Scientist: The target is an Oligohymenophorea protein containing an Activator of Hsp90 ATPase homologue 1/2-like C-terminal domain.

Target sequence: MSQSLKFSITFEVPAKVIYNALIDPQEIMKYTRCPCQVQPSVGGQYVILEGRIIGQFTELDSQKYIIKMNWKQADWPNDSNVEFTFIDRDDECEVIISQQNIPSKVNIEQLEKGWQAQIFNPMSTICGYPIEK

Starting minibinder: MTLKERRFELQKEVTREVLEEAKKNGGATQMELFRLVEAEFIKRAPESDLDDDEQFINLVLAFFEVLRENQ

A model of the two together, with the target as the first chain:
């Protein structure tokens, strides 16, 4: 059996800022404080948090701000599929995260907290991209 | 030149040296390069505190500035 996760976060910056923060290795290293191996192209690696997260980009649409990737934690038995999409409102954006095919053993609540703690909250506190409360 | 400016220039110099050495040895991944840069920088500037956010971020900035110079 597999699971899915869907949630969103509103940032008080344009969608292009968060789109770039999700794929640019310099941004990623700043807010994760970890070395990464990220090549932002279709088929490119997405390896962050010193290899605790392993993925590969499957779609990048810089005009519509769509990112799709295969994504797993190192100890997972299979990849999940992650999609980032955006509702862009010029001075703010809503980032929508949809993750499918999550292994049944995974605690979904902890996975979502991990996204917040390791990716989105640090974008706010370290890179200065405010999150709307 | 301030201490922060001297540190940043050292971080770039270390990155250039590590990158050049990696090229001689058949290349390295970006993760491998950064780990080597981090280790060499701390060896040359042991008073540095890479647990401090500003100092870590500056090392990342120096690292990518050098990578862009070499594209």
């Amino acid at each position: 059996m597999s699971q899915s996760l869907k949630f969103s976060i509103t940032f008080e910056v344009p969608a292009k800022v968060i789109y770039n923060a999700l794929i640019d290795p310099q941004e990623i290293m700043k807010y994760t404080r970890c070395p990464c191996q990220v090549q932002p192209s279709v088929g490119g690696q997405y390896v962050i948090l010193e290899g605790r997260i392993i993925g590969q980009f499957t779609e990048l649409d810089s005009q519509k701000y769509i990112i799709k990737m295969n994504w797993k934690q190192a100890d997972w038995p299979n990849d999940s599929n992650v999609e980032f999409t955006f509702i862009d409102r010029d001075d703010e954006c809503e980032v929508i995260i949809s993750q499918q095919n999550i292994p049944s053993k995974v605690n979904i609540e902890q996975l979502e907290k991990g996204w917040q703690a390791q990716i989105f909250n640090p974008m706010s506190t370290i890179c200065g991209y405010p999150i709307e409360k | 030149m301030t201490l922060k400016e001297r540190r940043f220039e050292l971080q770039k110099e270390v990155t250039r040296e590590v990158l050049e050495e990696a090229k001689k040895n058949g290349g390295a991944t970006q993760m491998e390069l950064f780990r080597l840069v981090e280790a060499e920088f701390i060896k040359r500037a042991p008073e540095s505190d890479l647990d401090d956010d500003e100092q870590f971020i500056n090392l990342v900035l120096a690292f990518f500035e050098v990578l862009r110079e070499n594209q």

All structures and binding effects here are computed estimates that await experimental confirmation.

Might the binder's F34A variant be expected to bind more poorly?

Colleague: Yes, far poorer binding is expected. Phe34, on binder helix 2, rests against target Met29 and Pro35. Alanine yields no reliable pose, suggesting that the ring is a hydrophobic anchor. The starting design remains our template.

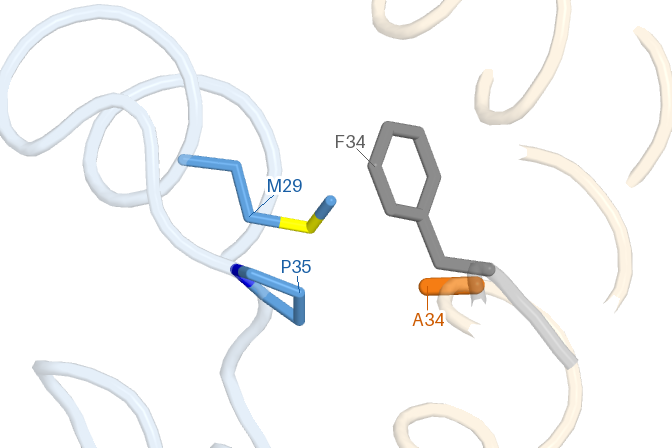
F34A laid onto the template's pose, with the old side chain gray, the new one orange, and target Met29 and Pro35 blue. Throughout, dashed lines are the polar contacts of just the one model drawn; the text follows the consensus of the predictions, so the two can differ.

Scientist: Is L50F+L61A likely to strengthen binding?

Colleague: No, it is probably neutral, so the template stays. Binder loop position 50 hydrogen-bonds to target Arg33 through its backbone, which phenylalanine also does. On helix 3, Ala61 largely loses leucine's packing against target Gln26.

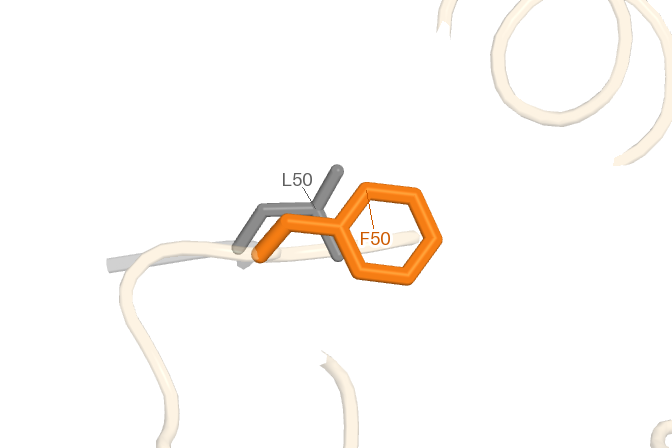
L50F, with no target residue close enough to draw.

Scientist: Would dropping M31L mean missing a better binder?

Colleague: No, drop it; predicted binding falls sharply. Met31, on binder helix 2, touches target Pro35, Cys36, Gln37 and Glu50, while leucine here reaches only Pro35. A long, unbranched chain may fit this surface better.

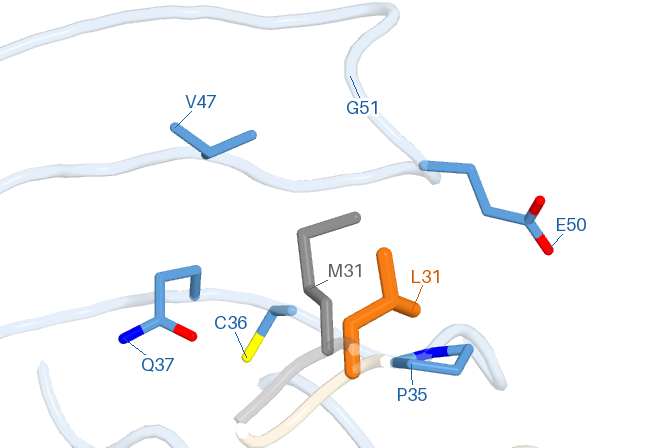
M31L with target Pro35, Cys36, Gln37 and Glu50.

Scientist: How should R35H+F64R rank against the template?

Colleague: Far below it in predicted binding. Binder Arg35 forms a salt bridge with target Glu50, and binder Phe64 covers target Pro25, Gln26 and Met29. With both replaced, the design cannot be placed reliably, and either change could be responsible.

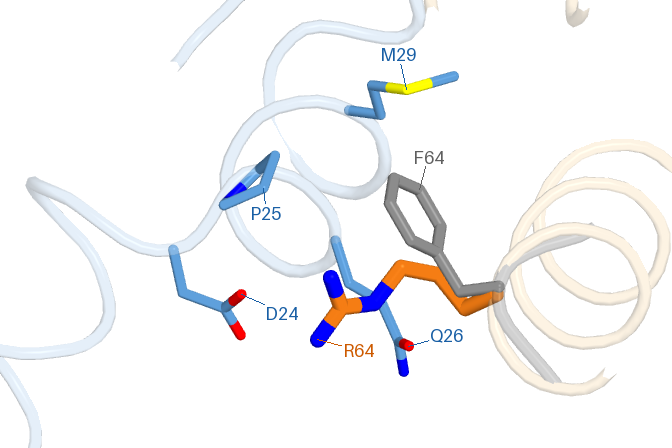
F64R laid onto the template's pose, beside target Pro25, Gln26 and Met29.

Scientist: Is F56I predicted to bind worse than the template?

Colleague: Yes, much worse. Phe56, on binder helix 3, lies against target Arg33, and isoleucine gives no dependable pose. A flat ring probably suits arginine better than a branched chain does.

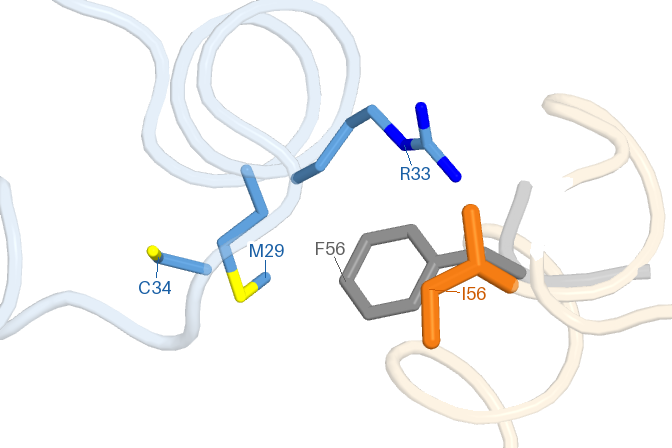
F56I with target Met29, Arg33 and Cys34.

Scientist: Might R35K+L61D bind more poorly?

Colleague: No, it should bind better, and it becomes the template. Binder Asp61 replaces leucine's packing on target Gln26 with a hydrogen bond, and adds a salt bridge to target Lys30. Binder Lys35 gives up arginine's bridge to target Glu50 and leans on target Pro35. This design alone cannot apportion the credit.

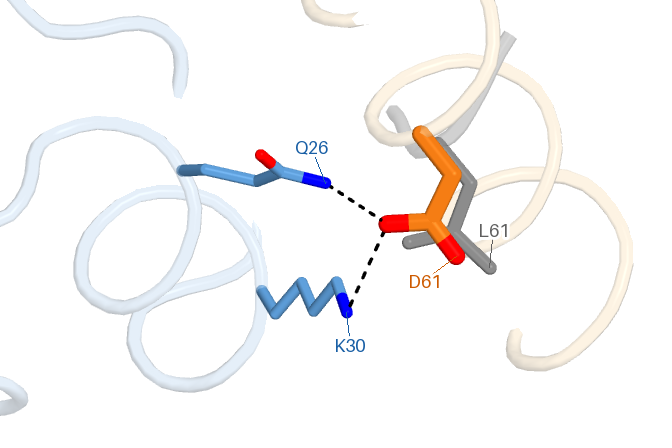
L61D with target Gln26 and Lys30.

Scientist: Is N70S likely to strengthen binding?

Colleague: No, it is probably neutral and is left out. At this end of binder helix 3, neither residue makes lasting contact with the target.

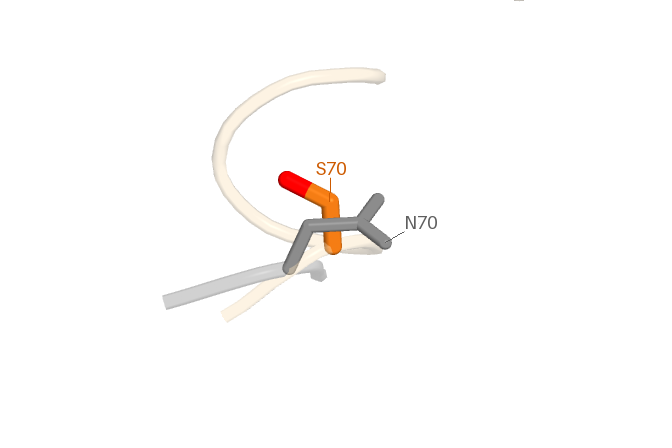
N70S, with no target residue near enough to show.

Scientist: If I drop A45V, do I miss a better binder?

Colleague: No, it should bind about the same, so drop it. Neither residue at this binder loop position steadily touches the target. Contacts shift elsewhere, with binder Lys35 gaining a salt bridge to target Glu50, but bring no net benefit.

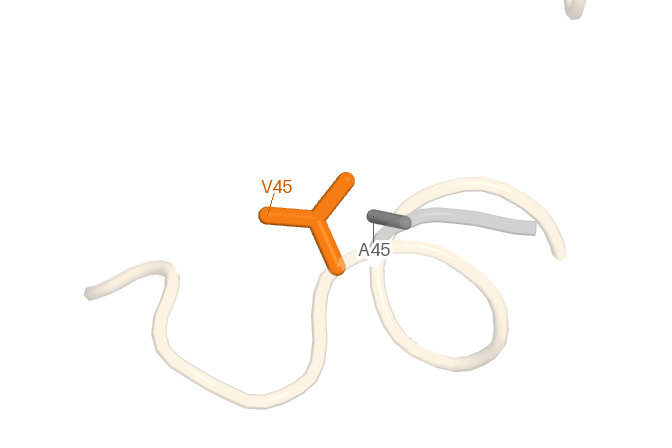
A45V, with no target residue within drawing range.

Scientist: Where should Q30I rank against the template?

Colleague: Above it in predicted binding, so it is carried forward. On binder helix 2, glutamine's hydrogen bond to the backbone of target Cys36 disappears, while the position's own backbone still bonds to target Gln37. Binder Leu50 regains a backbone bond to target Arg33. These contacts do not clearly explain the gain.

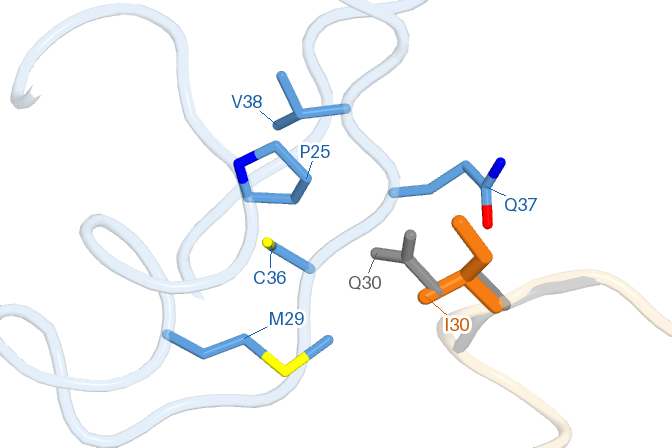
Q30I with target Pro25, Met29, Cys36 and Gln37.

Scientist: Is I30N+D53A expected to bind worse than the template?

Colleague: Yes, worse. Binder Asn30 keeps the backbone bond to target Gln37, but Ala53, on helix 3, merely touches target Arg33 where aspartate forms a salt bridge. The lost charge pair is a plausible cause, though the two changes are not separated.

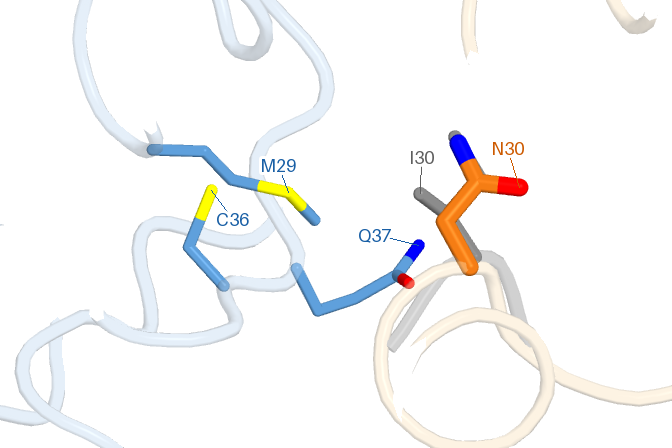
I30N with target Met29, Cys36 and Gln37.

Scientist: Might E9K bind more poorly?

Colleague: No, binding should be similar, and the template stands. Neither residue at this site on binder helix 1 engages the target steadily, which probably makes the charge reversal harmless.

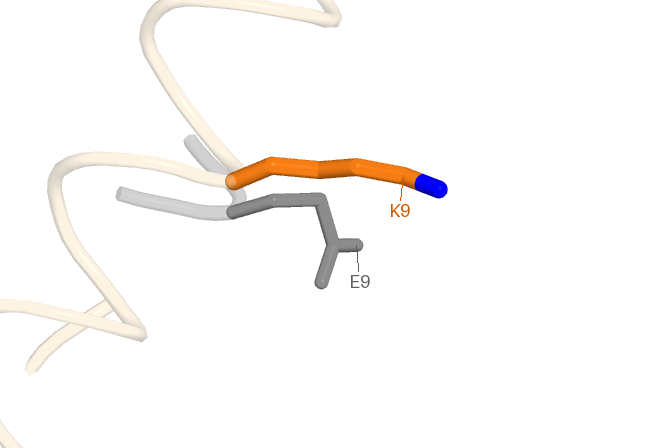
E9K, with no target residue close enough to appear.

Scientist: Is D61N likely to strengthen binding?

Colleague: No, it probably weakens it, so binder Asp61 stays. Asparagine has nearly the same shape and keeps the hydrogen bond to target Gln26, but loses the salt bridge to target Lys30. That points to the negative charge as the useful feature.

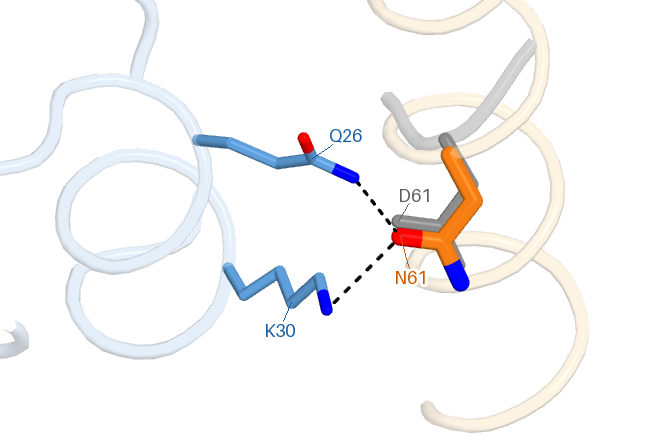
D61N with target Gln26 and Lys30.

Scientist: Would leaving out D53R cost us a better binder?

Colleague: No, leave it out; predicted binding declines. The binder's new arginine touches target Arg33 and Ile126, but puts like charges together in place of the salt bridge to Arg33. As with the alanine design, the inference is that this position prefers an acid.

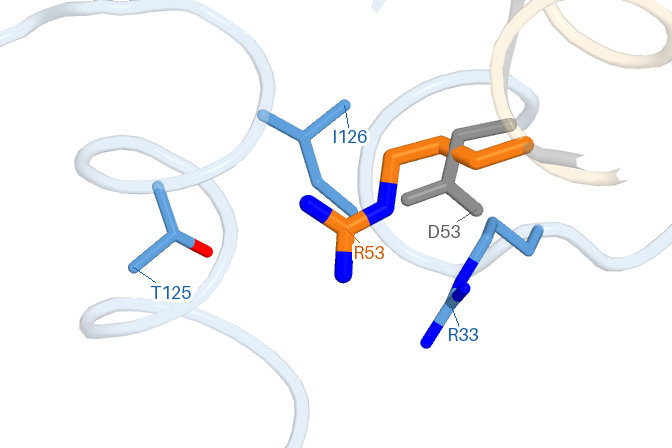
D53R with target Arg33, Thr125 and Ile126.

Scientist: How should E38R rank against the template?

Colleague: Above it in modelled binding, making it the new template. Glu38, on binder helix 2, only grazes target Pro35. Arginine settles against that proline and forms a salt bridge with target Glu50, so its length and positive charge both seem useful.

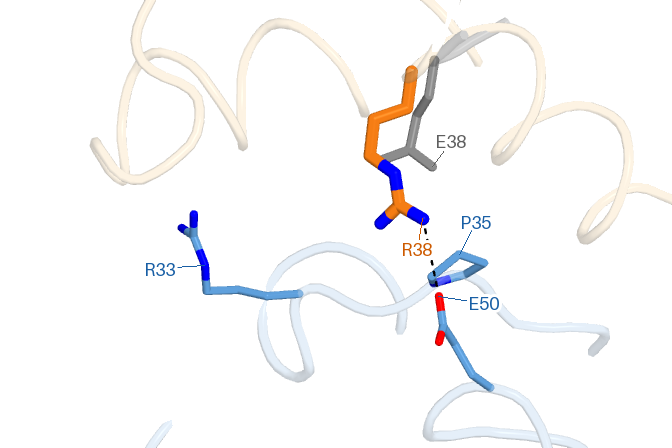
E38R with target Arg33, Pro35 and Glu50.

Scientist: Is M31N predicted to bind worse than the template?

Colleague: Yes, far worse. Asparagine still touches target Pro35 and hydrogen-bonds to the backbone of target Cys36. However, binder positions 30 and 31 lose their backbone bonds to target Gln37, and binder Phe34 and Lys35 slip off Pro35. A short polar residue apparently cannot support this patch as methionine does.

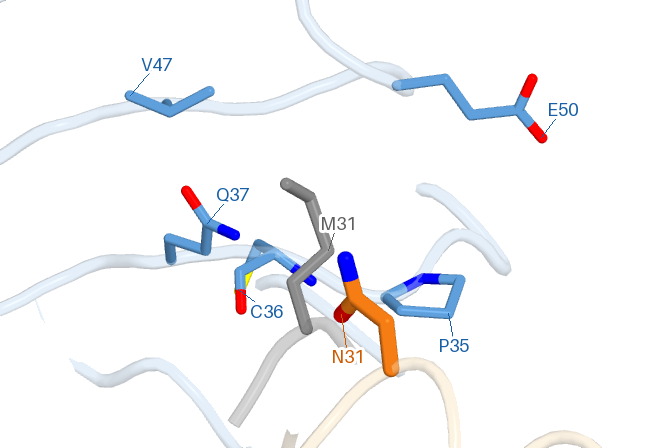
M31N with target Pro35, Cys36, Gln37 and Glu50.

Scientist: Might F64W bind more poorly?

Colleague: Yes, poorer binding is expected, so Phe64 stays on binder helix 3. Tryptophan covers the same target residues, Pro25, Gln26 and Met29, and packing even grows elsewhere. The contacts leave the decline unexplained, though the larger ring may fit less comfortably.

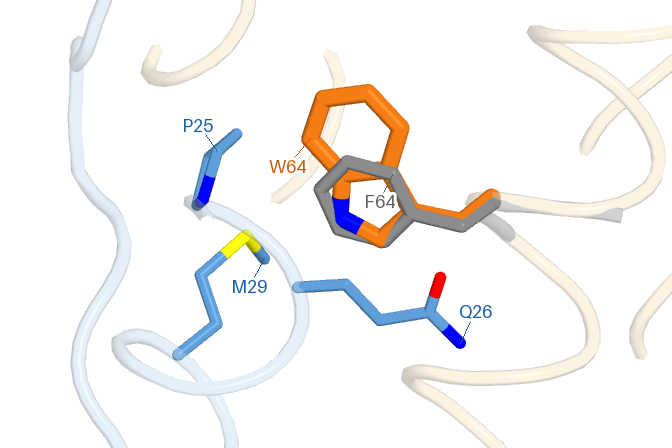
F64W with target Pro25, Gln26 and Met29.

Scientist: Is I30T+M31L likely to strengthen binding?

Colleague: No, it probably weakens it. Binder Thr30 loses the backbone bond to target Gln37, and binder Arg38 loses its hold on target Pro35 and Glu50. Leucine preserves methionine's contacts this time. Its poor result alone makes it a suspect, but threonine may contribute.

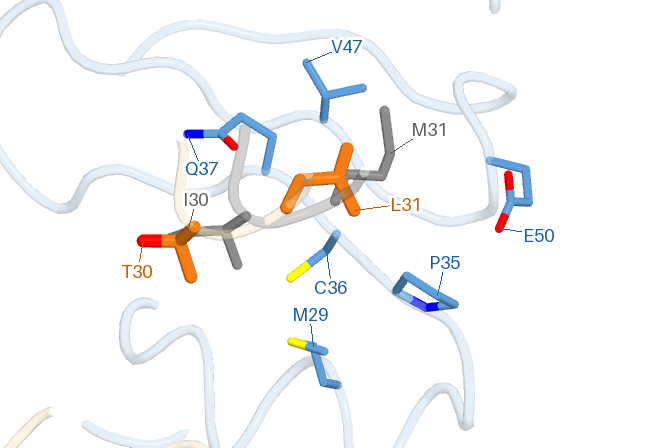
I30T+M31L with target Met29, Pro35, Cys36, Gln37 and Glu50.

Scientist: Would dropping I30E mean missing a better binder?

Colleague: No, predicted binding is about the same, so the template stays. Glutamate keeps the backbone bond to target Gln37, while binder Met31 and Lys35 gain contact with target Glu50. Since a charged residue matches isoleucine, hydrophobicity alone is unlikely to explain this position.

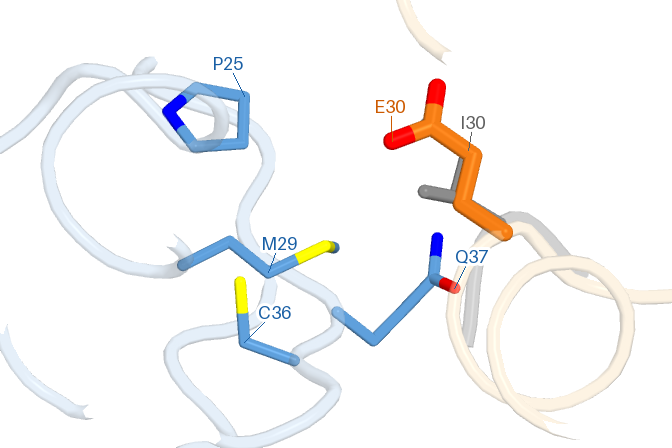
I30E with target Pro25, Met29, Cys36 and Gln37.

Scientist: Which design is best overall?

Colleague: The one carrying Q30I+R35K+E38R+L61D. It is predicted to bind far better than the start, with a confidently modelled interface.

Its sequence: MTLKERRFELQKEVTREVLEEAKKNGGATIMELFKLVRAEFIKRAPESDLDDDEQFINLVDAFFEVLRENQ

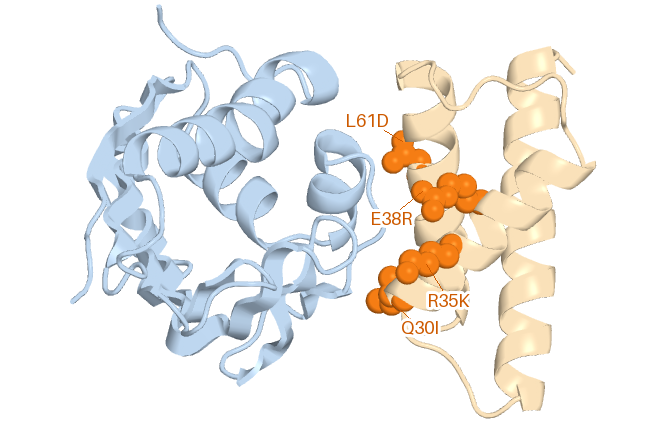
The final complex, with the target pale blue, the binder pale orange and the side chains that differ from the start as orange spheres.

Scientist: What does this target want from a binder?

Colleague: The predictions favor hydrophobic packing from binder helices 2 and 3, supported by complementary charges. Flexible Met31 covers target Pro35 and Cys36. Three phenylalanines supply flat surfaces: Phe34 against target Met29 and Pro35, Phe56 against target Lys30 and Arg33, and Phe64 against target Pro25, Gln26 and Met29.

The favored charge pairs join binder Asp53, Asp61 and Arg38 to target Arg33, Lys30 and Glu50, respectively. Binder positions 30 and 50 bond through their backbones and seem to allow more choice, with isoleucine or glutamate preferred at 30.

The predictions argue against removing the rings at binder positions 34 and 56, enlarging the ring at 64, putting a shorter branched or polar residue at 31, or giving up the negative charges at 53 and 61.